Changing a minibinder against an Mrr domain protein

The target is a restriction endonuclease type IV Mrr domain-containing protein from the Parcubacteria group.

Target sequence: MNFLEQLTAEWYQYKGYFVRTNIKYGKNAKGKGGHSGEMDVVAYNPKTKELTHIECSTETVEKKKIEPKFQKKFYTAKENYNKIFSFSFENVKTVAIVGFHKTKNELNLGLNVEIKIIPDFIREITEELKEKNPAQDAIPESYPLLRAIQYSSFFNKN

Starting binder sequence: MKQVERVVEEQGTPVKRRAFRAAQRAYRRGRLTPRVARRIARRRLRRESPAAQENFATLVELLTQ

Backbone model:
Amino acid sequence: MNFLEQLTAEWYQYKGYFVRTNIKYGKNAKGKGGHSGEMDVVAYNPKTKELTHIECSTETVEKKKIEPKFQKKFYTAKENYNKIFSFSFENVKTVAIVGFHKTKNELNLGLNVEIKIIPDFIREITEELKEKNPAQDAIPESYPLLRAIQYSSFFNKN
Amino acid sequence: MKQVERVVEEQGTPVKRRAFRAAQRAYRRGRLTPRVARRIARRRLRRESPAAQENFATLVELLTQ
Repeated sequence: MNFLEQLTAEWYQYKGYFVRTNIKYGKNAKGKGGHSGEMDVVAYNPKTKELTHIECSTETVEKKKIEPKFQKKFYTAKENYNKIFSFSFENVKTVAIVGFHKTKNELNLGLNVEIKIIPDFIREITEELKEKNPAQDAIPESYPLLRAIQYSSFFNKN
Repeated sequence: MKQVERVVEEQGTPVKRRAFRAAQRAYRRGRLTPRVARRIARRRLRRESPAAQENFATLVELLTQ
């Protein structure tokens, strides 16, 4: 599991979602190796009954390599969402957390895939956590990446 | 109730797992109500966000219907 997957899982769990990570599904295509697919992060909100499927990458590879990679991930996953939790769900939202520059918001990663570029995702987390004093409102120890962000943003704000 | 047991095993954190076990015990004793579920969330998940506490109570209610 890469760091961005773990951070995403921590963030959604902190926000109240029920989260699973690195979910392997489908039969192996023997002779071609591996499972037919894997989902990085899937988060369930019981209030809305929405599943959010999130794929994460810190890769800086070019558009022609990254687009087919994500398109395949989301395409192969769409028949497998009912296998993740025992909960009923009413819809699925798909999100890709990828890219270091806002031009990456123009990538085509699949039908109706929302793109969150990494700086915007980090800013979202930082803006919430920088106002939380670790001595009084500490992020739970179960979320070590969020705790590190809390400490860094709170004690280094101007 | 079988779904509640599966949810306990699906939780990635010990504190959430213990909270679901507390709800499971209350259910088996016939004492699990929306008020009890919210109380468990406030006490066991006090360091979690308010949204996490609310969503715990909501999920417990859904799984026990």

All structures and binding effects here are predicted by computer, and none is measured in a laboratory.

Q: The starting binder is the first parent, meaning the best design so far. Its L59, in helix 4, rests against the target's F18, P46 and F87. If it carried L59K, would its predicted binding get stronger?

A: No, it is predicted to weaken, and the change is dropped. The mutant has no reliable docked position. Lysine probably brings a charge that these nonpolar rings cannot satisfy.

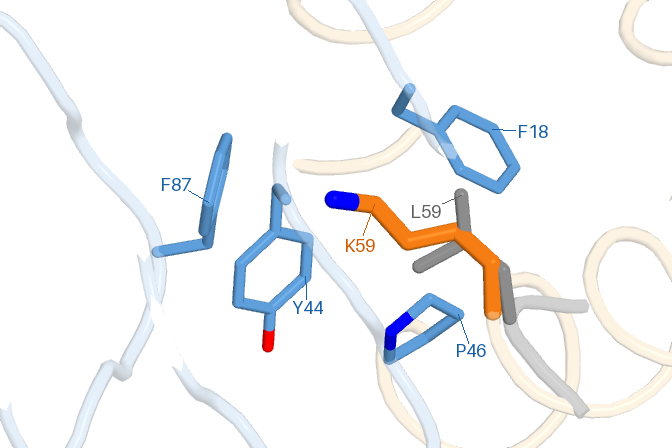
L59K beside target F18, Y44, P46 and F87, with the old side chain gray, the new one orange and target residues blue. In every panel, a dashed line is a polar contact in that particular model; some don't hold up in repeat predictions, and the text doesn't count them.

Q: Say what L59Y, replacing the same leucine against target F18, P46 and F87, does to the predicted interaction.

A: It loosens the modelled interaction, so leucine stays. No convincing complex emerges. Tyrosine is largely nonpolar, but its rigid ring and hydroxyl may not fit, suggesting that shape matters here as well as greasiness.

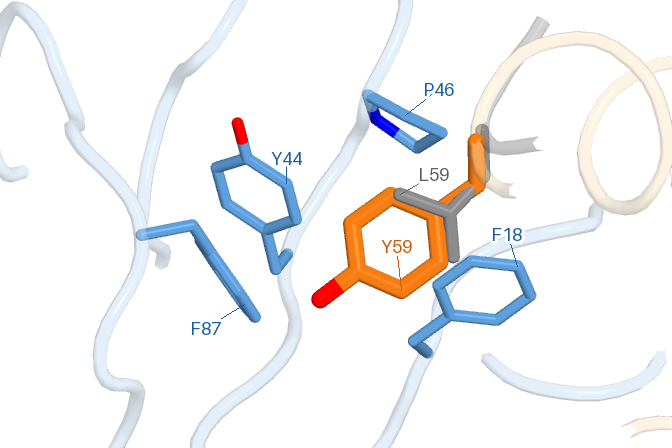
L59Y beside target F18, Y44, P46 and F87.

Q: Binder E10, in helix 1, only grazes target V19, I84 and F85. Does E10Q compromise predicted binding relative to the parent?

A: No, it is predicted to match the parent, which is retained. Q10 lies against target R20, while binder L62 slips off target P46. The negative charge at position 10 seems dispensable in this design.

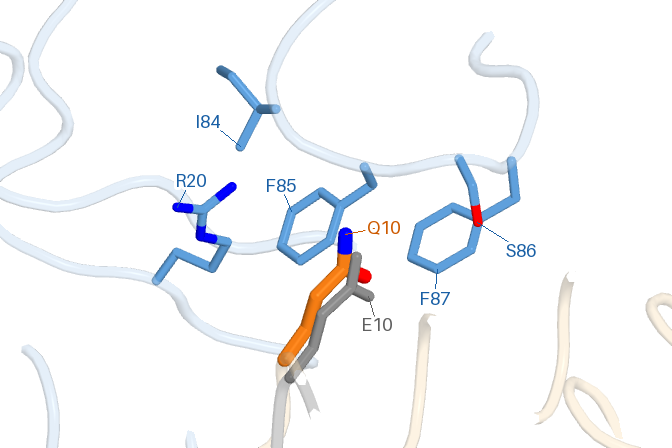
E10Q near target R20, I84, F85, S86 and F87.

Q: Binder R6, also in helix 1, leans on target S86. Is the R6V mutant expected to bind less well than the parent?

A: No, about as well, and the parent stands. The shorter valine hardly reaches S86, so that contact probably contributes little.

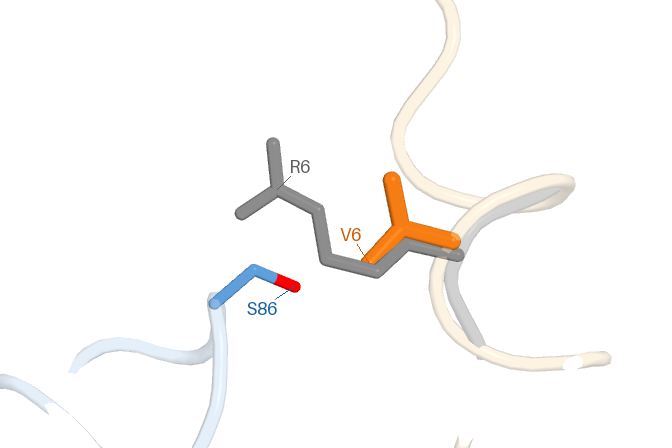
R6V next to target S86.

Q: Binder K16, in helix 2, brushes target Q13, Y17 and Y143. In helix 4, F56 skims target F18, and L59 sits on F18, P46 and F87. Would K16E + F56E + L59V strengthen predicted binding?

A: No, it is expected to weaken, and the set is discarded. The mutant cannot be placed with confidence. Valine may be too short for the nonpolar patch, and E56 would put a charge near it, but the three effects cannot be separated.

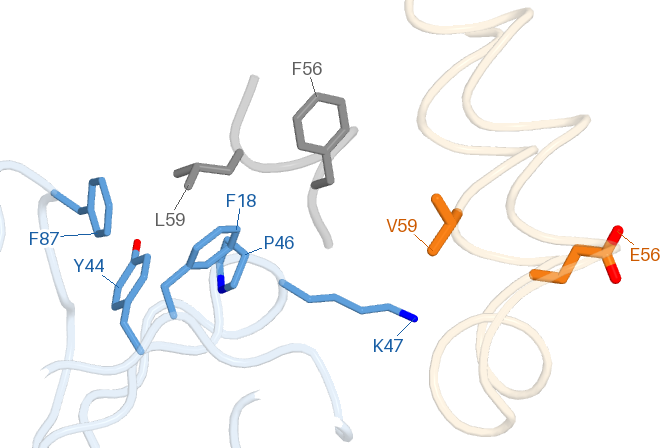
An overlay of L59V + F56E with target F18, Y44, P46, K47 and F87.

Q: What does L59E alone do to the modelled interaction, given leucine's contacts with target F18, P46 and F87?

A: It loosens the predicted interaction and is not kept. The binder's placement becomes uncertain. Both signs of charge now fare poorly here, probably because either must give up water without gaining a polar partner.

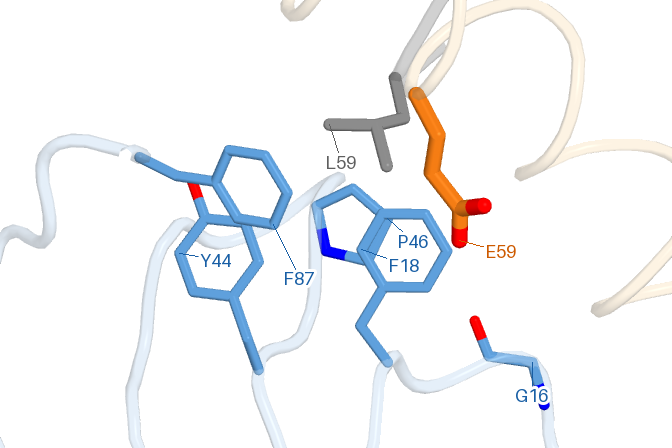
L59E among target G16, F18, Y44, P46 and F87.

Q: Binder R6 touches target S86, loop residue E48 lies against and hydrogen-bonds to target Y143, and L59 covers the F18 patch. Does R6I + E48V + L59Q compromise predicted binding?

A: Yes, it is computed to bind less well, leaving the parent in place. No dependable binding mode appears. Valine cannot make E48's hydrogen bond, and glutamine is polar where leucine is greasy. Either could be responsible, and R6I is not tested separately.

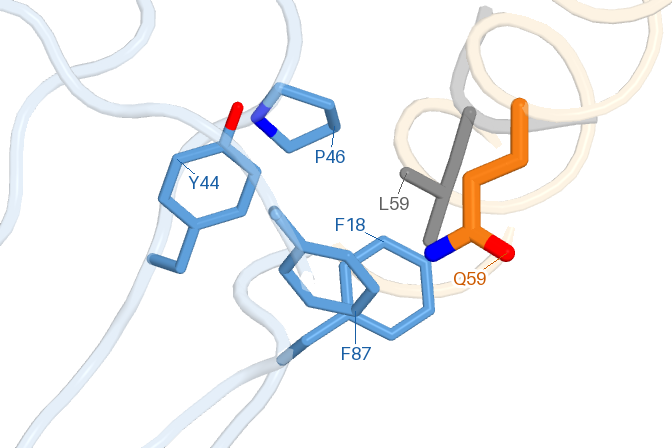
An overlay of L59Q with target F18, Y44, P46 and F87.

Q: Binder R6 meets target S86, K16 lightly touches target Q13, Y17 and Y143, and L59 contacts target F18, P46 and F87. Is the R6I + K16E + L59M mutant predicted to bind less well than the parent?

A: Yes, less well, so it is set aside. Its docking is unresolved. Methionine is nonpolar but more flexible than leucine and may fit less snugly, although its companions could equally be at fault.

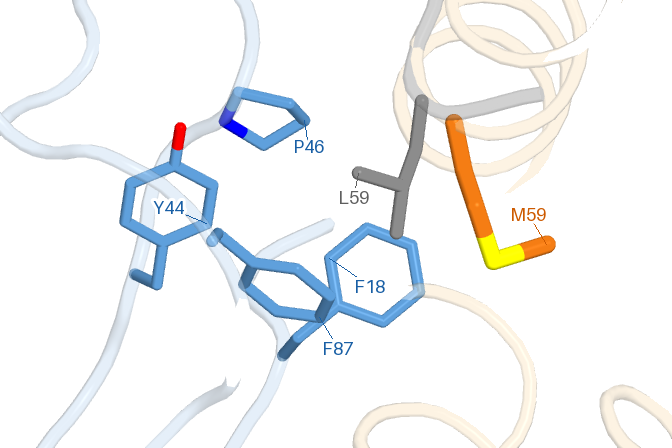
An overlay of L59M with target F18, Y44, P46 and F87.

Q: Binder E48 presses against target Y143 and hydrogen-bonds to it. If the binder carried E48Y, would its predicted binding get stronger?

A: No, it is predicted to weaken, and glutamate stays. The mutant settles into no clear position. Tyrosine can also hydrogen-bond, but it is bulkier and uncharged, and probably cannot reproduce the carboxylate's fit with the Y143 hydroxyl.

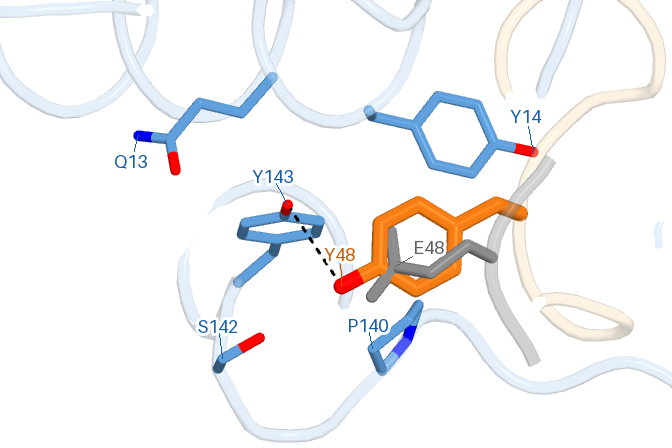
E48Y near target Q13, Y14, P140, S142 and Y143.

Q: Say what E48V alone, at that same contact with target Y143, does to the predicted interaction.

A: It loosens the computed interaction and is dropped. Again there is no trustworthy complex. With both a large ring and a small nonpolar side chain losing ground, glutamate's reach and hydrogen bonding are likely what count.

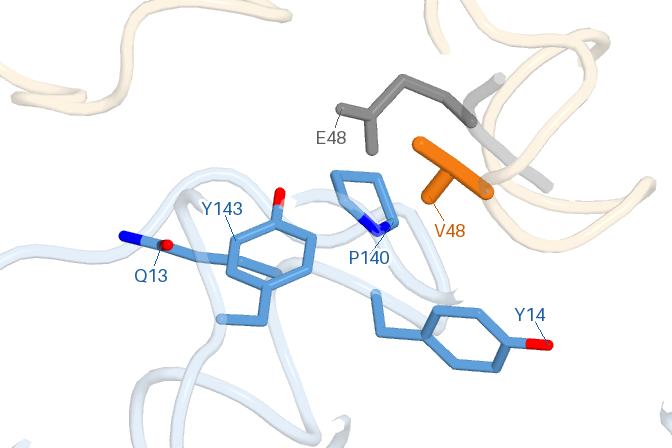
E48V near target Q13, Y14, P140 and Y143.

Q: Binder Q3, near the start of helix 1, makes only glancing contact with target S86. Does Q3S compromise predicted binding relative to the parent?

A: No, it is a large predicted improvement, and this mutant becomes the parent. S3 hydrogen-bonds to the backbone of target S88. Along the same helix, R6 gains contact with target F87, V7 with Y44, and E10 bonds to the S86 backbone. In helix 4, T58 and L62 leave target P46, and L63 leaves F87. The small serine probably lets helix 1 seat more closely, outweighing those losses.

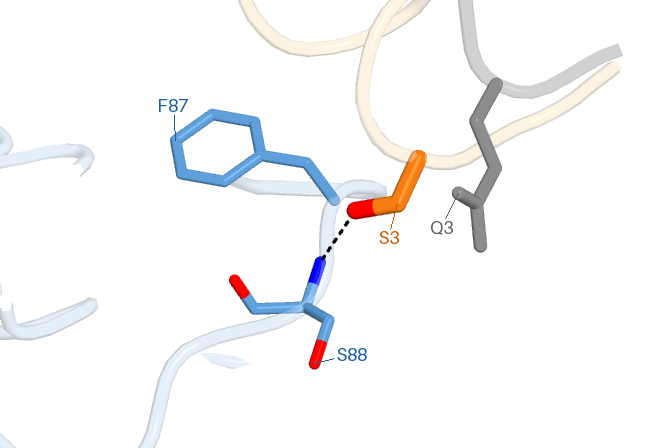
An overlay of Q3S with target F87 and S88.

Q: Binder P50, at the start of helix 4, has no lasting contact with the target. Is the P50R mutant expected to bind less well than the Q3S parent?

A: Yes, far less well, so proline stays. R50 finds no steady partner either, and the binder shifts. It gains contacts with target Y17, F18 and F85, but S3 loses its bond to target S88, R6 leaves F87 and V7 leaves F18. Contacts at position 50 do not explain this; proline may hold the loop and helix in a useful shape.

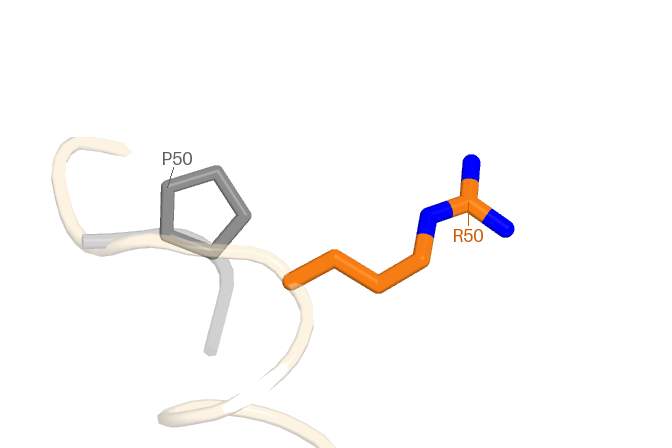
P50R, with no target residue close enough to be drawn.

Q: Binder E10 now hydrogen-bonds to target S86 and rests on S86 and F87. In helix 4, A52 grazes target Q13, Y14, G16 and Y143, and E54 forms a salt bridge with target K47. Would E10Y + A52S + E54Q strengthen predicted binding?

A: No, it is expected to weaken greatly, and none of the changes is kept. No credible docked arrangement remains. Tyrosine could disrupt the S86 bonds, serine adds polarity and glutamine cannot form a salt bridge, but their shares are unknown.

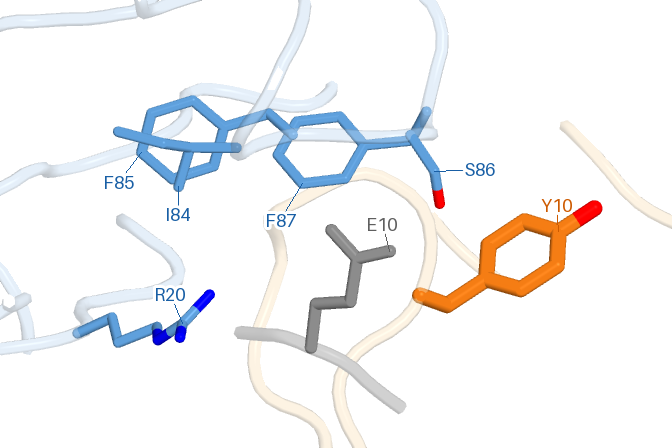
An overlay of E10Y with target R20, I84, F85, S86 and F87.

Q: The binder's loop residue R47 lies against target E141 in a salt bridge and makes a backbone hydrogen bond to target S142. What does R47K do to the modelled interaction?

A: Nothing notable; the predicted interaction holds, and the parent is unchanged. The new lysine merely brushes target P140. The lost salt bridge is probably worth little, as is common where water competes for the charges.

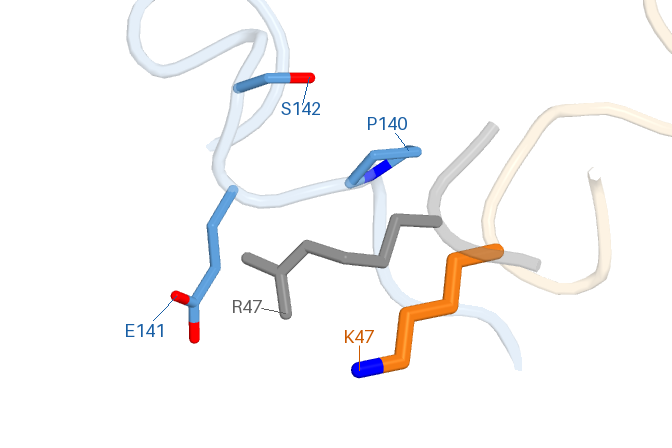
R47K beside target P140, E141 and S142.

Q: Binder V7, in helix 1, nestles against target F18, Y44 and F87. Does V7L compromise predicted binding?

A: No, it matches the parent in the prediction and is not adopted. Leucine touches the same rings. Binder Q11 gains contact with target V19, while E54 eases off target K47 and L59 off P46. This aromatic cluster seems to accept either aliphatic side chain.

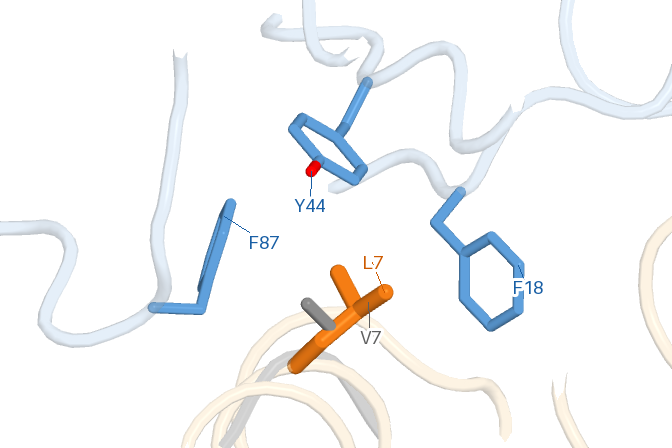
V7L against target F18, Y44 and F87.

Q: In the current parent, binder K16 lies along target F18. Is the K16E mutant predicted to bind less well?

A: No, just as well, and the parent stays. E16 also touches F18, suggesting that the carbon stem matters more than the charge. Binder E54 and N55 lose contact with target K47, salt bridge included, at no evident net cost.

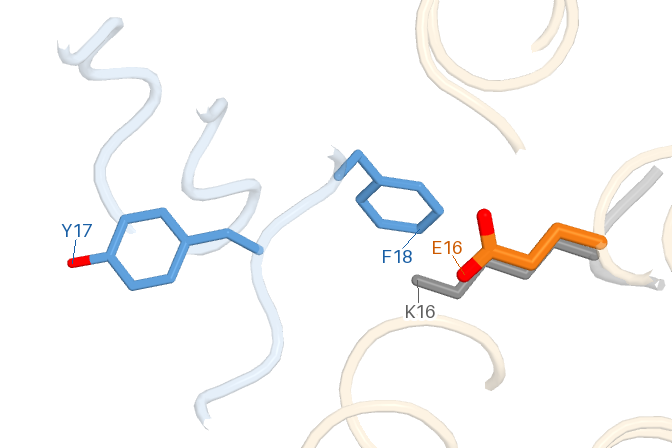
K16E beside target Y17 and F18.

Q: Binder R47 pairs with target E141 and bonds to S142, E48 hydrogen-bonds to target S142 and Y143, and E54 pairs with target K47. Would R47K + E48M + E54I make predicted binding stronger?

A: No, it is predicted to weaken sharply, so the set is dropped. The binder cannot be docked reliably. R47K alone is tolerated, and the E54 salt bridge seems expendable. That makes E48M the likeliest cause, in line with the other replacements there, though this mutant does not isolate it.

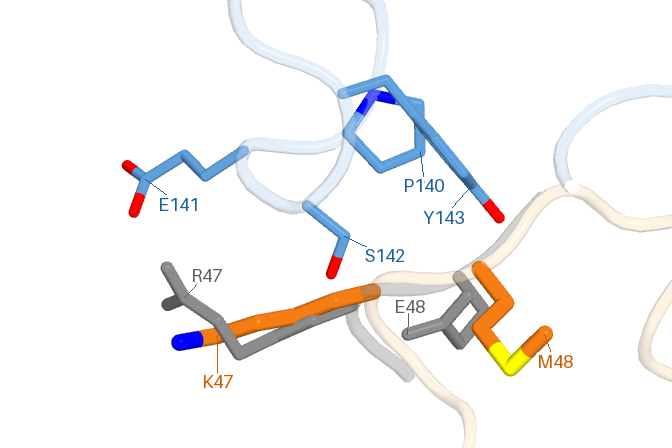
An overlay of R47K + E48M with target P140, E141, S142 and Y143.

Q: Binder K2, in helix 1, and L62, in helix 4, have no steady target contact, while A52 skims target Q13, Y14, G16 and Y143. Say what K2A + A52V + L62E does to the predicted interaction.

A: It tightens the modelled interaction, and all three changes are carried forward. V52 rests on target Y14, E62 forms a salt bridge with target K49, and A2 stays clear. Binder Q11 and K16 gain hydrogen bonds to the target backbone at V19 and Y17. Binder E48 settles against target Y143, although the loop at 47 to 49 loses some bonds to S142 and Y143. Better filling and charge pairing plausibly help, but no single change can take the credit.

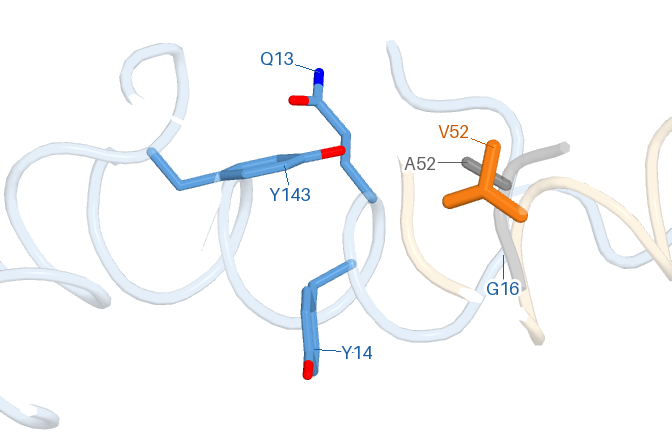
A52V near target Q13, Y14, G16 and Y143.

The best design overall carries K2A + Q3S + A52V + L62E. It is predicted to bind far better than the starting binder, with a confidently modelled interface.

Final binder sequence: MASVERVVEEQGTPVKRRAFRAAQRAYRRGRLTPRVARRIARRRLRRESPAVQENFATLVEELTQ

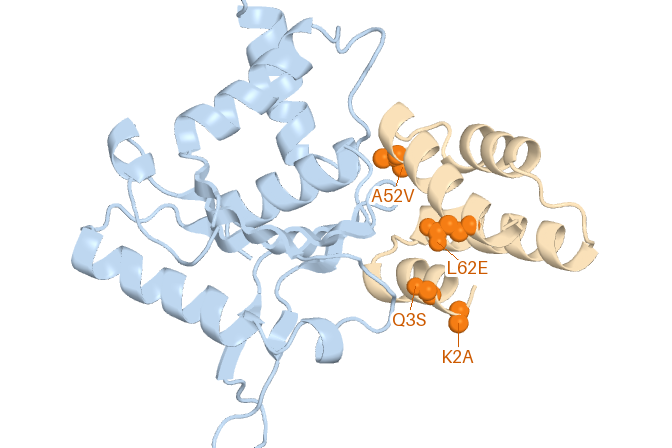
The final complex, with the target pale blue, the binder pale orange and side chains that differ from the start as orange spheres.

The predictions favor aliphatic side chains on the target's nonpolar patch of F18, Y44, P46 and F87: valine or leucine at binder position 7, and leucine at 59. They favor serine at 3, bonded to the target's S88 backbone, with E10 meeting S86, and glutamate at 48 for target Y143. Binder Q11, S49 and N55 add hydrogen bonds to the target backbone, though they are never varied. Valine at 52 against target Y14 and glutamate at 62 opposite target K49 are favored as a set with A2.

Binder positions 6, 16 and 47 show some tolerance. The predictions argue against a charge or tyrosine at 59, against tyrosine or valine at 48, and against giving up proline for arginine at 50, even though that position makes no steady contact with the target.